# Substitutions in a minibinder against a HAD-IIB family hydrolase

The starting design is a helical minibinder of 83 residues, modelled against a HAD-IIB family hydrolase from Actinomycetota.

Target sequence: MNAGANEETNDRQYGRPYTLNTSSNHGLPDIREGLPIDWMPQLVAIDVDDTLTTWLGAVRPEVTEAVQRAQDAGVIVTLATGRSVSTTVPVARSAGINDLIVCSNGAILASSETDKVVEAVTFDPQPLVEQLMALVPDAVFAVEDLHGEFRTTHYFEAGALGLSLEVAPLEEILAEPVTRLVVRSEGHAEQGFATVAEHLGFHSVVFGVADVAWMDVGPKGVNKSTMLAELCARKGVDPTRTVAIGDYINDIEMLKWAGLGVVMGHAPDSVRQHANAVTDPEPGIGVAAVLNAIADKG

Starting binder: MWLERTQHIMLNEDIIFYIKSGDFDKAKKKYKYLEALLNFLKENEIGSPVTVNYQLAKNEKLKKAVEERDLEGIVETAKKRLQ

Folding the sequences together gives this model.
């Protein structure tokens, strides 16, 4: 199953479990015109980048206020993001979310209150690294460990992976299971990366920018919805009483999993077709609209 | 999208560092890579179009400032956030 913009195979394997019998981009109900459910949500899971905030933006006051209103109505508000713990916690706190959050595309459950990892899903990176080194001898590797810390075999140009980059020998980096593996190579086709990852059954995102190929690998079978289900179990939340908000391909599973999947109005058709409703396209504002609608219901 | 976002932040910091150290050739390589990254995002509909287009315009200003060796403009442009 290929991921990525304009791939034709994705919707064909998944089916259309919530096609709303509409002819115009599936005719999704717009949250701005009313919340299209008759039940009270127990939990809202919110993607961060270009959903809760703009790419590089701060959390807007409207968002923080809407979060507080939903919480006052008894709703758990959480985040579900591809970001690491260290870069998510400040955003969570700024939004007034001081509890469990889902990071690393579902591989990590953390507390924004304590900065600590509560649960991690890991894999053995050794077999994948061995095959990649045979194919791409000059590859640079970075891993995220079960504490949410990154370690790398070489200094990444420009510190590309975030705040805490410890350089260590490859054998040390690979000695323990990891939550993520990032691969970088210059002058190599990203197709070789995808082929190796697919052969070993790992989920990966591969892309090329200029002459640089990247691959981001996570544990098999892990996505935002799988850790959200664990969060729901810990909190005693009925998963059918959840709302998820997202905008991109890594949100599809949680949009389908939630009791109500809400897509940002800017999201492409490949994502929108998997949601039950749409909200304002403006990051932050669209989230606030959903949260305020929920709070108004309570 | 986390990896692309992290790269964007670090590329801006590197451009400022290289300009301050007088290495305009490395600064140029970095803003060219940033331009390629942003175009990749746009072509693949990753993220909000408002965000990506703002960042492309900002990077064009940065490119111009580096070419004209306008240190103050480079630092200002590299540190601005989308309002």
């Amino acid at each position: 199953m290929n991921a990525g913009a304009n791939e034709e195979t994705n919707d064909r394997q998944y089916g259309r479990p919530y096609t709303l019998n509409t002819s115009s981009n599936h005719g999704l109900p717009d949250i701005r015109e009313g919340l299209p459910i008759d039940w009270m949500p127990q939990l809202v899971a919110i993607d961060v980048d270009d959903t809760l905030t703009t790419w590089l933006g701060a959390v807007r006051p409207e968002v923080t206020e809407a979060v507080q209103r939903a919480q006052d109505a008894g709703v758990i508000v959480t985040l579900a993001t591809g970001r690491s713990v260290s870069t998510t916690v400040p955003v969570a706190r700024s939004a007034g979310i001081n509890d469990l959050i889902v990071c690393s595309n579902g591989a990590i459950l953390a507390s924004s209150e304590t900065d600590k990892v509560v649960e991690a899903v890991t894999f053995d990176p050794q077999p994948l690294v061995e095959q990649l080194m045979a194919l791409v001898p000059d590859a640079v590797f970075a891993v995220e460990d079960l504490h949410g810390e990154f370690r790398t075999t070489h200094y990444f140009e420009a510190g590309a992976l975030g705040l805490s980059l410890e350089v260590a020998p490859l054998e040390e980096i690979l000695a323990e299971p990891v939550t993520r593996l990032v691969v970088r190579s210059e002058g190599h086709a990203e197709q070789g990366f995808a082929t190796v990852a697919e052969h070993l059954g790992f989920h990966s995102v591969v892309f090329g920018v200029a002459d640089v190929a990247w691959m981001d690998v996570g544990p098999k079978g892990v996505n935002k919805s799988t850790m959200l289900a664990e969060l729901c179990a810990r909190k005693g939340v009925d998963p059918t009483r959840t709302v998820a908000i997202g905008d991109y391909i890594n949100d599809i599973e949680m949009l389908k999993w939630a009791g109500l999947g809400v897509v940002m109005g800017h999201a492409p058709d490949s994502v929108r077709q998997h949601a039950n409703a749409v909200t304002d396209p403006e990051p932050g504002i669209g989230v606030a609209a959903v949260l305020n609608a929920i709070a108004d219901k309570g | 999208m986390w990896l692309e976002r992290t790269q964007h932040i670090m590329l801006n910091e590197d451009i400022i560092f290289y300009i301050k150290s007088g290495d305009f050739d490395k600064a140029k390589k970095k803003y060219k890579y940033l331009e390629a990254l942003l175009n990749f995002l746009k072509e693949n509909e990753i993220g909000s179009p408002v965000t990506v287009n703002y960042q492309l315009a900002k990077n064009e200003k940065l490119k111009k400032a580096v070419e004209e060796r306008d240190l103050e403009g480079i630092v200002e442009t590299a540190k601005k956030r989308l309002q």

The binder's first helix supplies most of the interface. Its Trp2 sits among target Gly82, Phe150, Leu161, Arg180 and Val182, Leu3 lies against target Phe207 and Trp214, and Arg5 forms a salt bridge with target Asp49. The second helix covers target Val209, while binder Ser48 and Thr51 hydrogen-bond to target Asp50.

All structures here are computed, so every effect on binding is a prediction rather than a measurement. Each step applies substitutions to the parent sequence, meaning the best binder so far, and is judged against it.

## Step 1: E45W + R81S

Should E45W + R81S be adopted, the target is predicted to be held about equally tightly. Binder loop position 45 trades contact with target Pro268 for target Leu20, and position 81 only grazes the target as either arginine or serine. The tryptophan seems merely to exchange one peripheral contact for another, and the parent sequence stays.

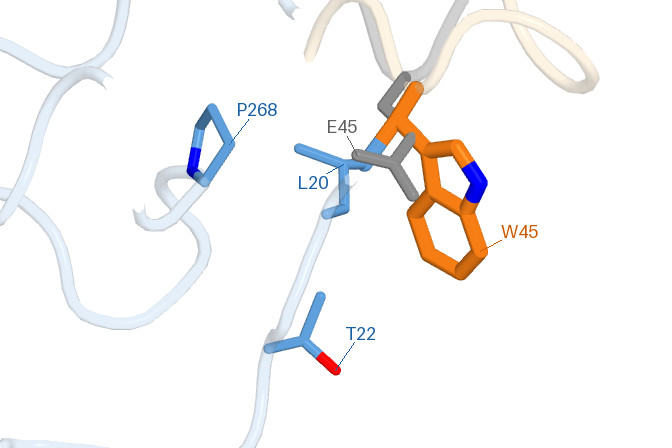
E45W near target Leu20, Thr22 and Pro268, with the old side chain gray, the new one orange and target residues blue. Dashes in these pictures mark polar contacts in a single prediction; the discussion ignores those that don't recur across predictions.

## Step 2: E4Y + Q7D + E13Q

Checked in silico, E4Y + Q7D + E13Q looks like a binder upgrade. Binder Tyr4 keeps the glutamate's contacts with target Trp55 and Phe207 and adds packing and a hydrogen bond to target Tyr248. A ring plausibly suits these aromatic neighbours better than a carboxylate does. Binder Asp7 hydrogen-bonds to target Trp214, where glutamine only packed, and Gln13 reaches target Glu157, which may have repelled the old glutamate.

The pose also shifts: binder Thr6 gains a hydrogen bond to the backbone of target Ala160, while Arg5 loses its salt bridge. No single substitution can take the credit, and all three are carried forward.

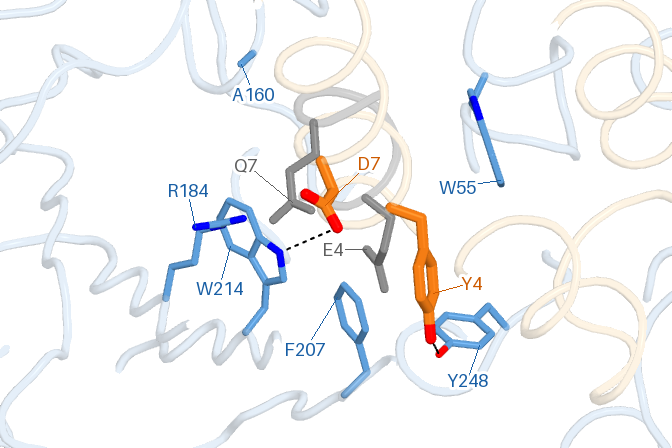
E4Y and Q7D with target Trp55, Phe207, Trp214 and Tyr248.

## Step 3: M1L + L38M + L41R

If we introduce M1L + L38M + L41R, we can expect much looser binding. In the parent sequence, Met1 rests on target Asp49, Trp55 and Tyr248, Leu41 also meets Trp55, and Leu38 has no lasting target contact. The variant cannot be placed reliably, so its contacts are unknown. Branching at position 1 or charge at position 41 could disturb the packing around target Trp55. None of these is kept.

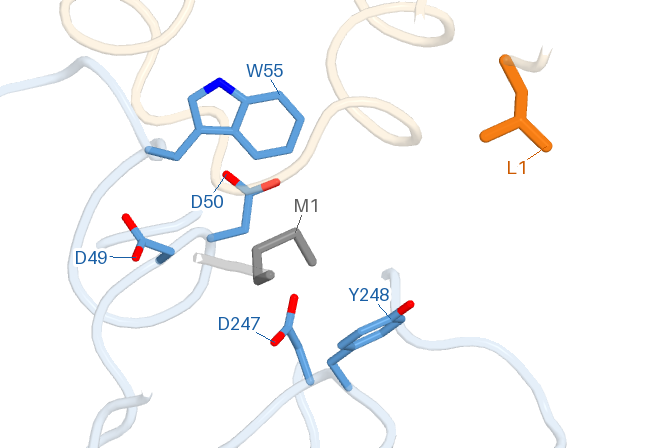
M1L, laid onto the parent's pose, near target Asp49, Trp55 and Tyr248.

## Step 4: L3K + Q55M + R81N

Consider L3K + Q55M + R81N. Relative to the parent sequence, predicted affinity is sharply lowered, and no dependable pose emerges. Binder Leu3 normally lies against target Phe207, Trp214 and Asp216, whereas Gln55 and Arg81 touch only target Leu56. Burying a lysine against those rings is the likeliest cost, even with an aspartate nearby, though it is not tested alone. The parent sequence stands.

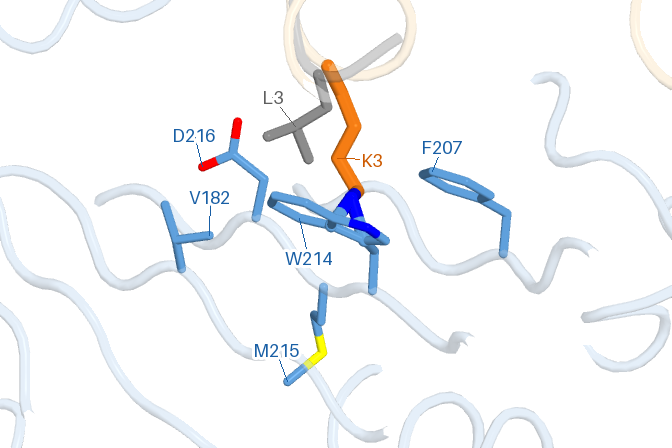
L3K among target Val182, Phe207, Trp214 and Asp216.

## Step 5: I9A + G47F + L82K

Once I9A + G47F + L82K is in place, the binder is predicted to bind far more loosely. In the parent sequence, Ile9 contacts target Leu56, Glu157 and Ala160, Gly47 skims target Asp50, Asp247 and His266, and Leu82 meets target Thr54. The variant has no trustworthy pose. Alanine may remove useful packing, or phenylalanine may not fit a loop shaped around glycine. The set is dropped.

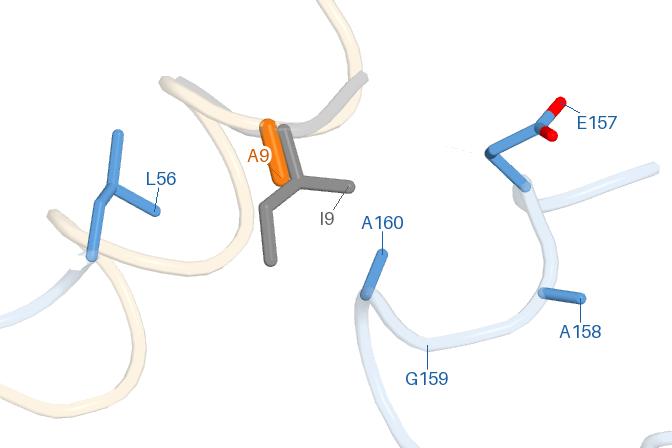
I9A, superimposed on the parent's pose, with target Leu56, Glu157 and Ala160.

## Step 6: Y33R + R81M

Should Y33R + R81M be adopted, the target is expected to be held more tightly. Binder Tyr33 simply packs against target Val209, Ala210 and Val212, while Arg33 keeps the latter two and hydrogen-bonds to the Val209 backbone. A long, flexible donor is well suited to reaching a backbone carbonyl.

Meanwhile, binder position 81 lets go of target Leu56, and binder Met10 picks up target Arg184. The new hydrogen bond is a plausible explanation, but the substitutions arrive together, and both join the parent sequence.

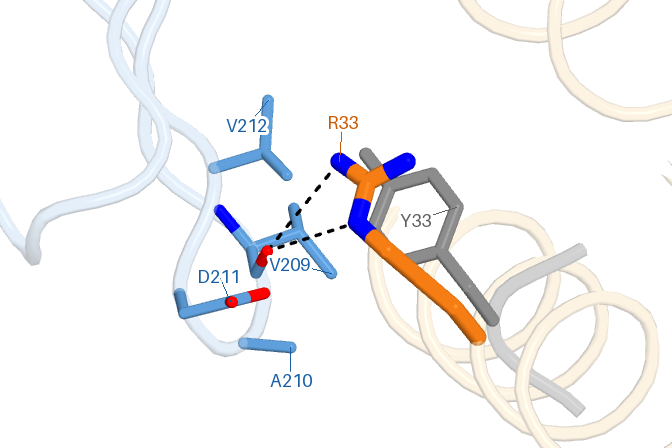
Y33R beside target Val209, Ala210, Asp211 and Val212.

## Step 7: H8F + M10L

Checked computationally, H8F + M10L looks like a wash. Binder Phe8 settles onto target Trp55 and Leu56, which histidine only brushed. Leu10 keeps the methionine's contacts with target Phe156 and Trp214 but swaps Arg184 for Ala160. Elsewhere, binder Arg5 regains its salt bridge and Trp2 loses its hydrogen bond to target Asp216. Gains and losses may cancel, and the parent sequence is unchanged.

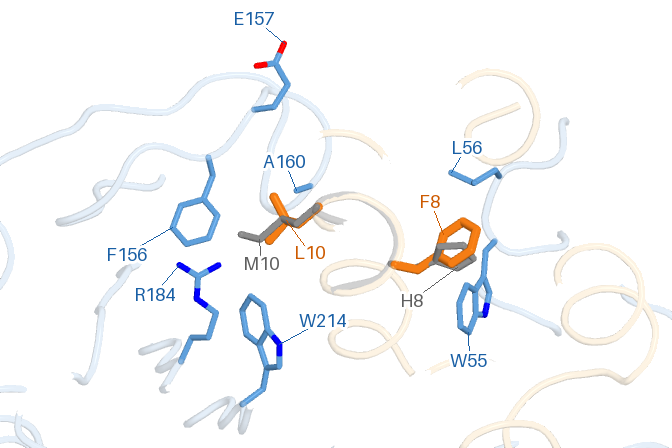
H8F and M10L with target Trp55, Leu56, Phe156, Arg184 and Trp214.

## Step 8: N12S + K26E

If we introduce N12S + K26E, what the model shows is tighter binding. Direct contacts do not explain it: binder position 12 gives up a glancing touch on target Leu56, and position 26 has no stable contact before or after. Binder Arg33 slips off target Ala210 and Arg5 recovers its salt bridge to target Asp49, although that bridge also returns in step 7 without a net gain. The effect may be indirect. Both substitutions are carried forward.

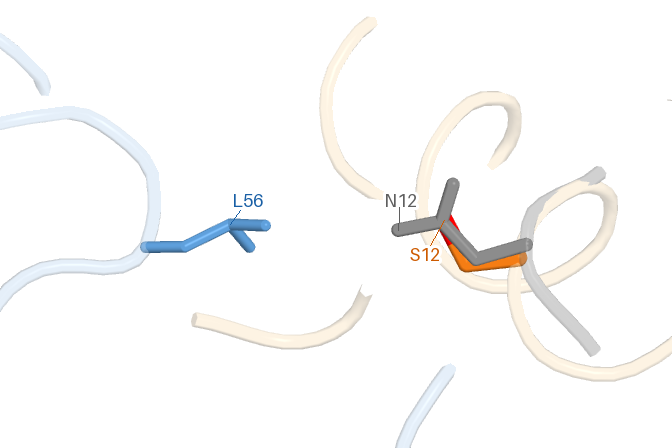
N12S near target Leu56.

## Step 9: R33L + F40W

Consider R33L + F40W. Computed affinity falls far below that of the parent sequence. Binder Leu33 still touches target Val212, but its side chain cannot hydrogen-bond to the Val209 backbone. Trp40 covers target Val209 just as phenylalanine does, gaining no new partner for its bulk.

Binder Ser48 and Thr51 also lose some packing, and a new salt bridge from binder Lys30 to target Glu186 does not compensate. The missing hydrogen bond and the larger ring are both suspects, and neither substitution is kept.

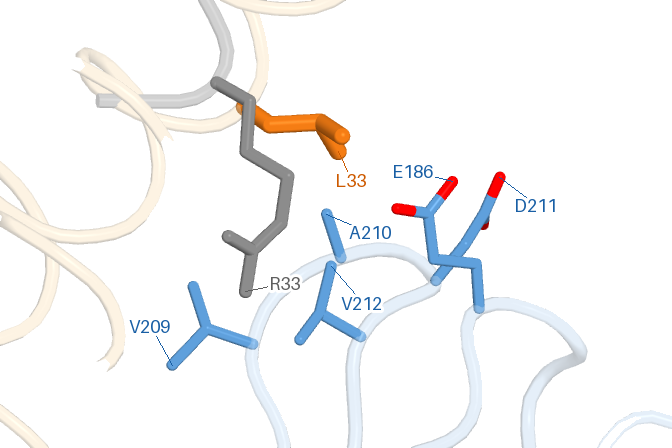
R33L with target Glu186, Val209 and Val212.

## Step 10: W2T + T6M

Once W2T + T6M is introduced, the binder is modelled to bind more loosely. Binder Trp2 fills a broad pocket and hydrogen-bonds to target Asp216, while the small threonine reaches only target Gly82, bonding to its backbone. Binder Met6 retains target Leu161 and Trp214 but loses the threonine's hydrogen bond to Ala160. The emptied pocket and the lost hydroxyl could each contribute, and the parent sequence stays.

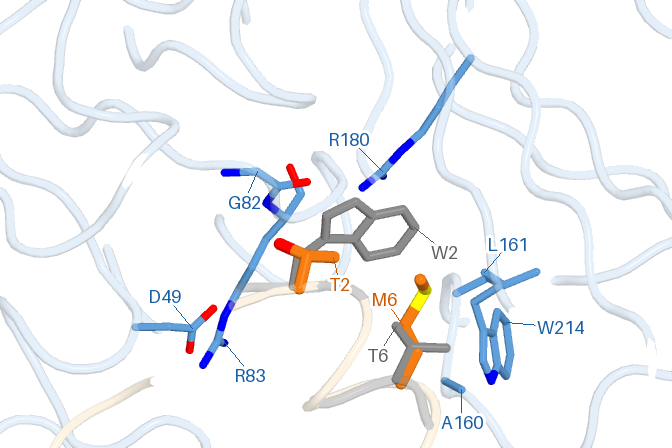
W2T and T6M among target Gly82, Ala160, Leu161, Arg180 and Trp214.

## Step 11: M1A + T6S

Should M1A + T6S be adopted, the target is predicted to be held more weakly. Binder Ala1 loses the methionine's packing on target Asp49 and Trp55 and hardly reaches Tyr248. Ser6 preserves the hydrogen bond to target Ala160 but, lacking threonine's methyl group, loses Leu161. Binder Arg5's salt bridge goes too. Trimming these side chains seems to loosen the seating of the first helix, and the pair is discarded.

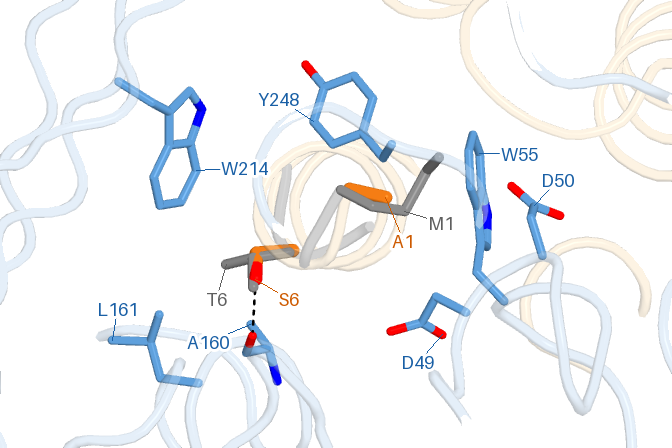
M1A and T6S with target Asp49, Trp55, Ala160, Leu161 and Tyr248.

## Step 12: R33W + S48T

Checked in silico, R33W + S48T looks like a major downgrade. Binder Trp33 spreads over target Glu186, Ala210, Asp211 and Val212, but forfeits the arginine's bond to Val209. Thr48 keeps the backbone hydrogen bond to target Asp50 while losing the serine's packing there. Binder Lys30 pairs with target Glu186 but also approaches the like-charged Arg184. As in step 9, packing at position 33 may be a poor replacement for the hydrogen bond. The parent sequence is retained.

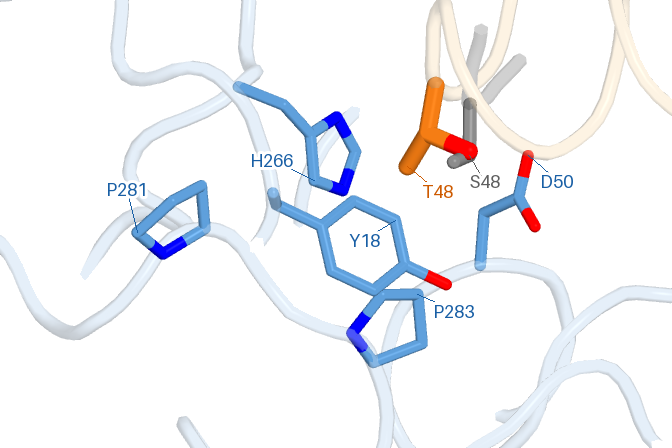
S48T beside target Asp50, His266 and Pro283.

## Step 13: Y4S + R5Q + R33K

If we introduce Y4S + R5Q + R33K, the prediction is much looser binding, with no reliable placement. Serine removes the binder ring that meets target Trp55, Phe207 and Tyr248, glutamine removes the charge that pairs with target Asp49, and lysine may not reproduce arginine's bond to target Val209. Any of these could matter, and none is carried forward.

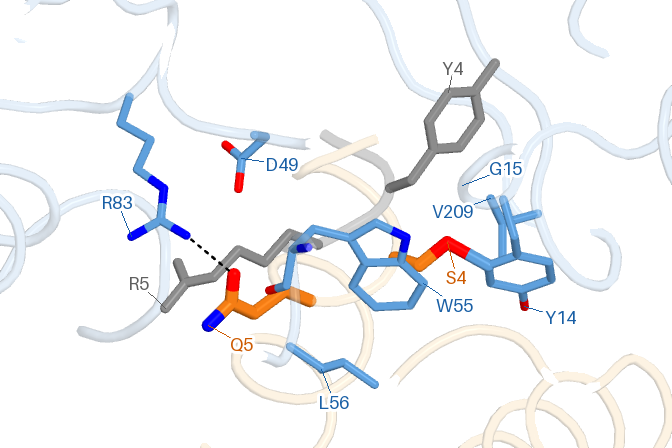
Y4S and R5Q with target Asp49, Trp55, Leu56 and Arg83.

## Step 14: M1H + R5E + T6F

Consider M1H + R5E + T6F. Relative to the parent sequence, expected affinity is greatly lowered. Binder position 5 sits between opposite charges on the target, Asp49 and Arg83, so glutamate gains a salt bridge to Arg83 but now faces a like charge at Asp49.

Binder His1 keeps only target Tyr248, and Phe6 keeps only target Trp214, losing the Ala160 hydrogen bond. With those losses alongside it, the charge reversal cannot be blamed alone. The set is rejected.

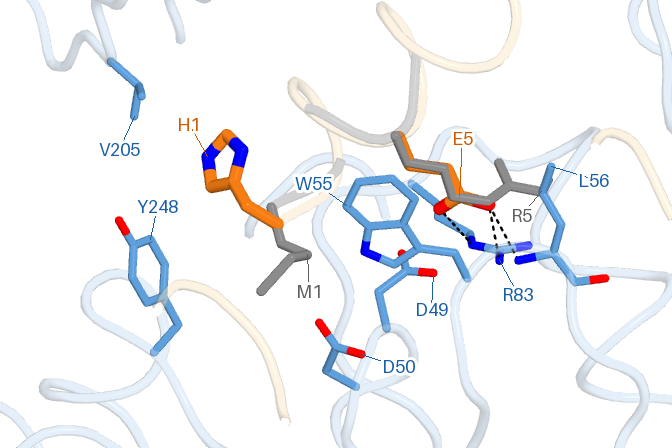
R5E and M1H near target Asp49, Trp55, Arg83 and Tyr248.

## Step 15: T6S + H8L

Once T6S + H8L is in place, the binder is predicted to bind more loosely. Binder Ser6 again keeps its bond to target Ala160, this time losing both Leu161 and Trp214. Leu8 still touches target Leu56 but cannot make the hydrogen bond to target Trp55 that His8 forms in the current parent sequence. Both serine variants lose Leu161, which suggests that threonine's methyl is useful. Neither substitution is kept.

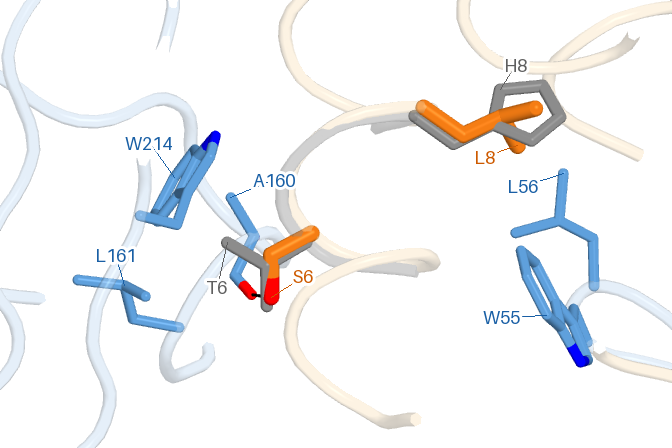
T6S and H8L with target Trp55, Leu56, Ala160, Leu161 and Trp214.

## Step 16: L3G + F40W

Should L3G + F40W be adopted, the target is expected to be held far more weakly. No convincing pose is found. Glycine removes the binder side chain resting on target Phe207, Trp214, Met215 and Asp216, and may also destabilize the helix. F40W alters a contact with target Val209 and also appears in step 9's large loss, so it may share the blame. The parent sequence stands.

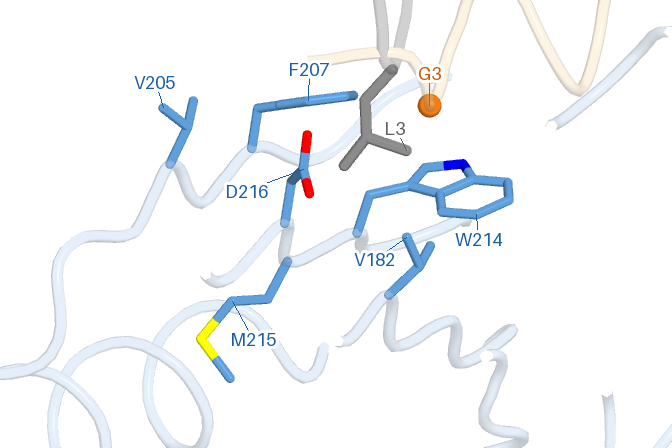
L3G among target Phe207, Trp214, Met215 and Asp216.

## The resulting design

The best design is the one from step 8, carrying E4Y + Q7D + N12S + E13Q + K26E + Y33R + R81M. It is predicted to bind far better than the start, with a confidently modelled interface.

Final binder: MWLYRTDHIMLSQDIIFYIKSGDFDEAKKKYKRLEALLNFLKENEIGSPVTVNYQLAKNEKLKKAVEERDLEGIVETAKKMLQ

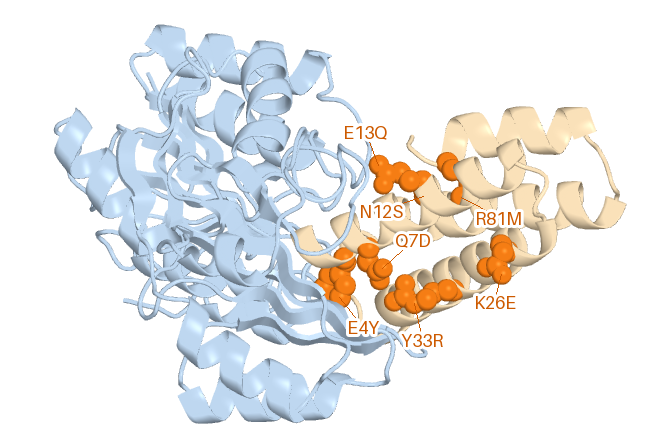
The whole final complex, with the target pale blue, the binder pale orange and side chains that differ from the start as orange spheres.

## What this target wants from a binder

Because every step combines substitutions, the preferences at single positions are inferences. The predictions favor a first helix that packs closely and also satisfies polar groups. On the binder, that means methionine at position 1 against target Trp55, tryptophan at 2 filling the pocket by target Asp216, and leucine at 3 on target Phe207 and Trp214. Position 4 suits an aromatic side chain that can hydrogen-bond to target Tyr248, and position 5 an arginine facing target Asp49.

Further along, the predictions favor threonine at 6, offering both a hydroxyl and a methyl, an acceptor at 7 for target Trp214, a hydrophobe at 9 and a neutral polar residue at 13 beside target Glu157. Positions 8 and 10 tolerate phenylalanine and leucine together. On the second helix, the preferred residue at 33 is arginine, bonded to the backbone of target Val209.

The predictions argue against shrinking the first helix's anchors, putting charge at binder positions 3 or 41, reversing it at 5, and adding bulk at 6, 40 or 47. They also discourage trading the hydrogen bonds at positions 6 and 33 for packing alone.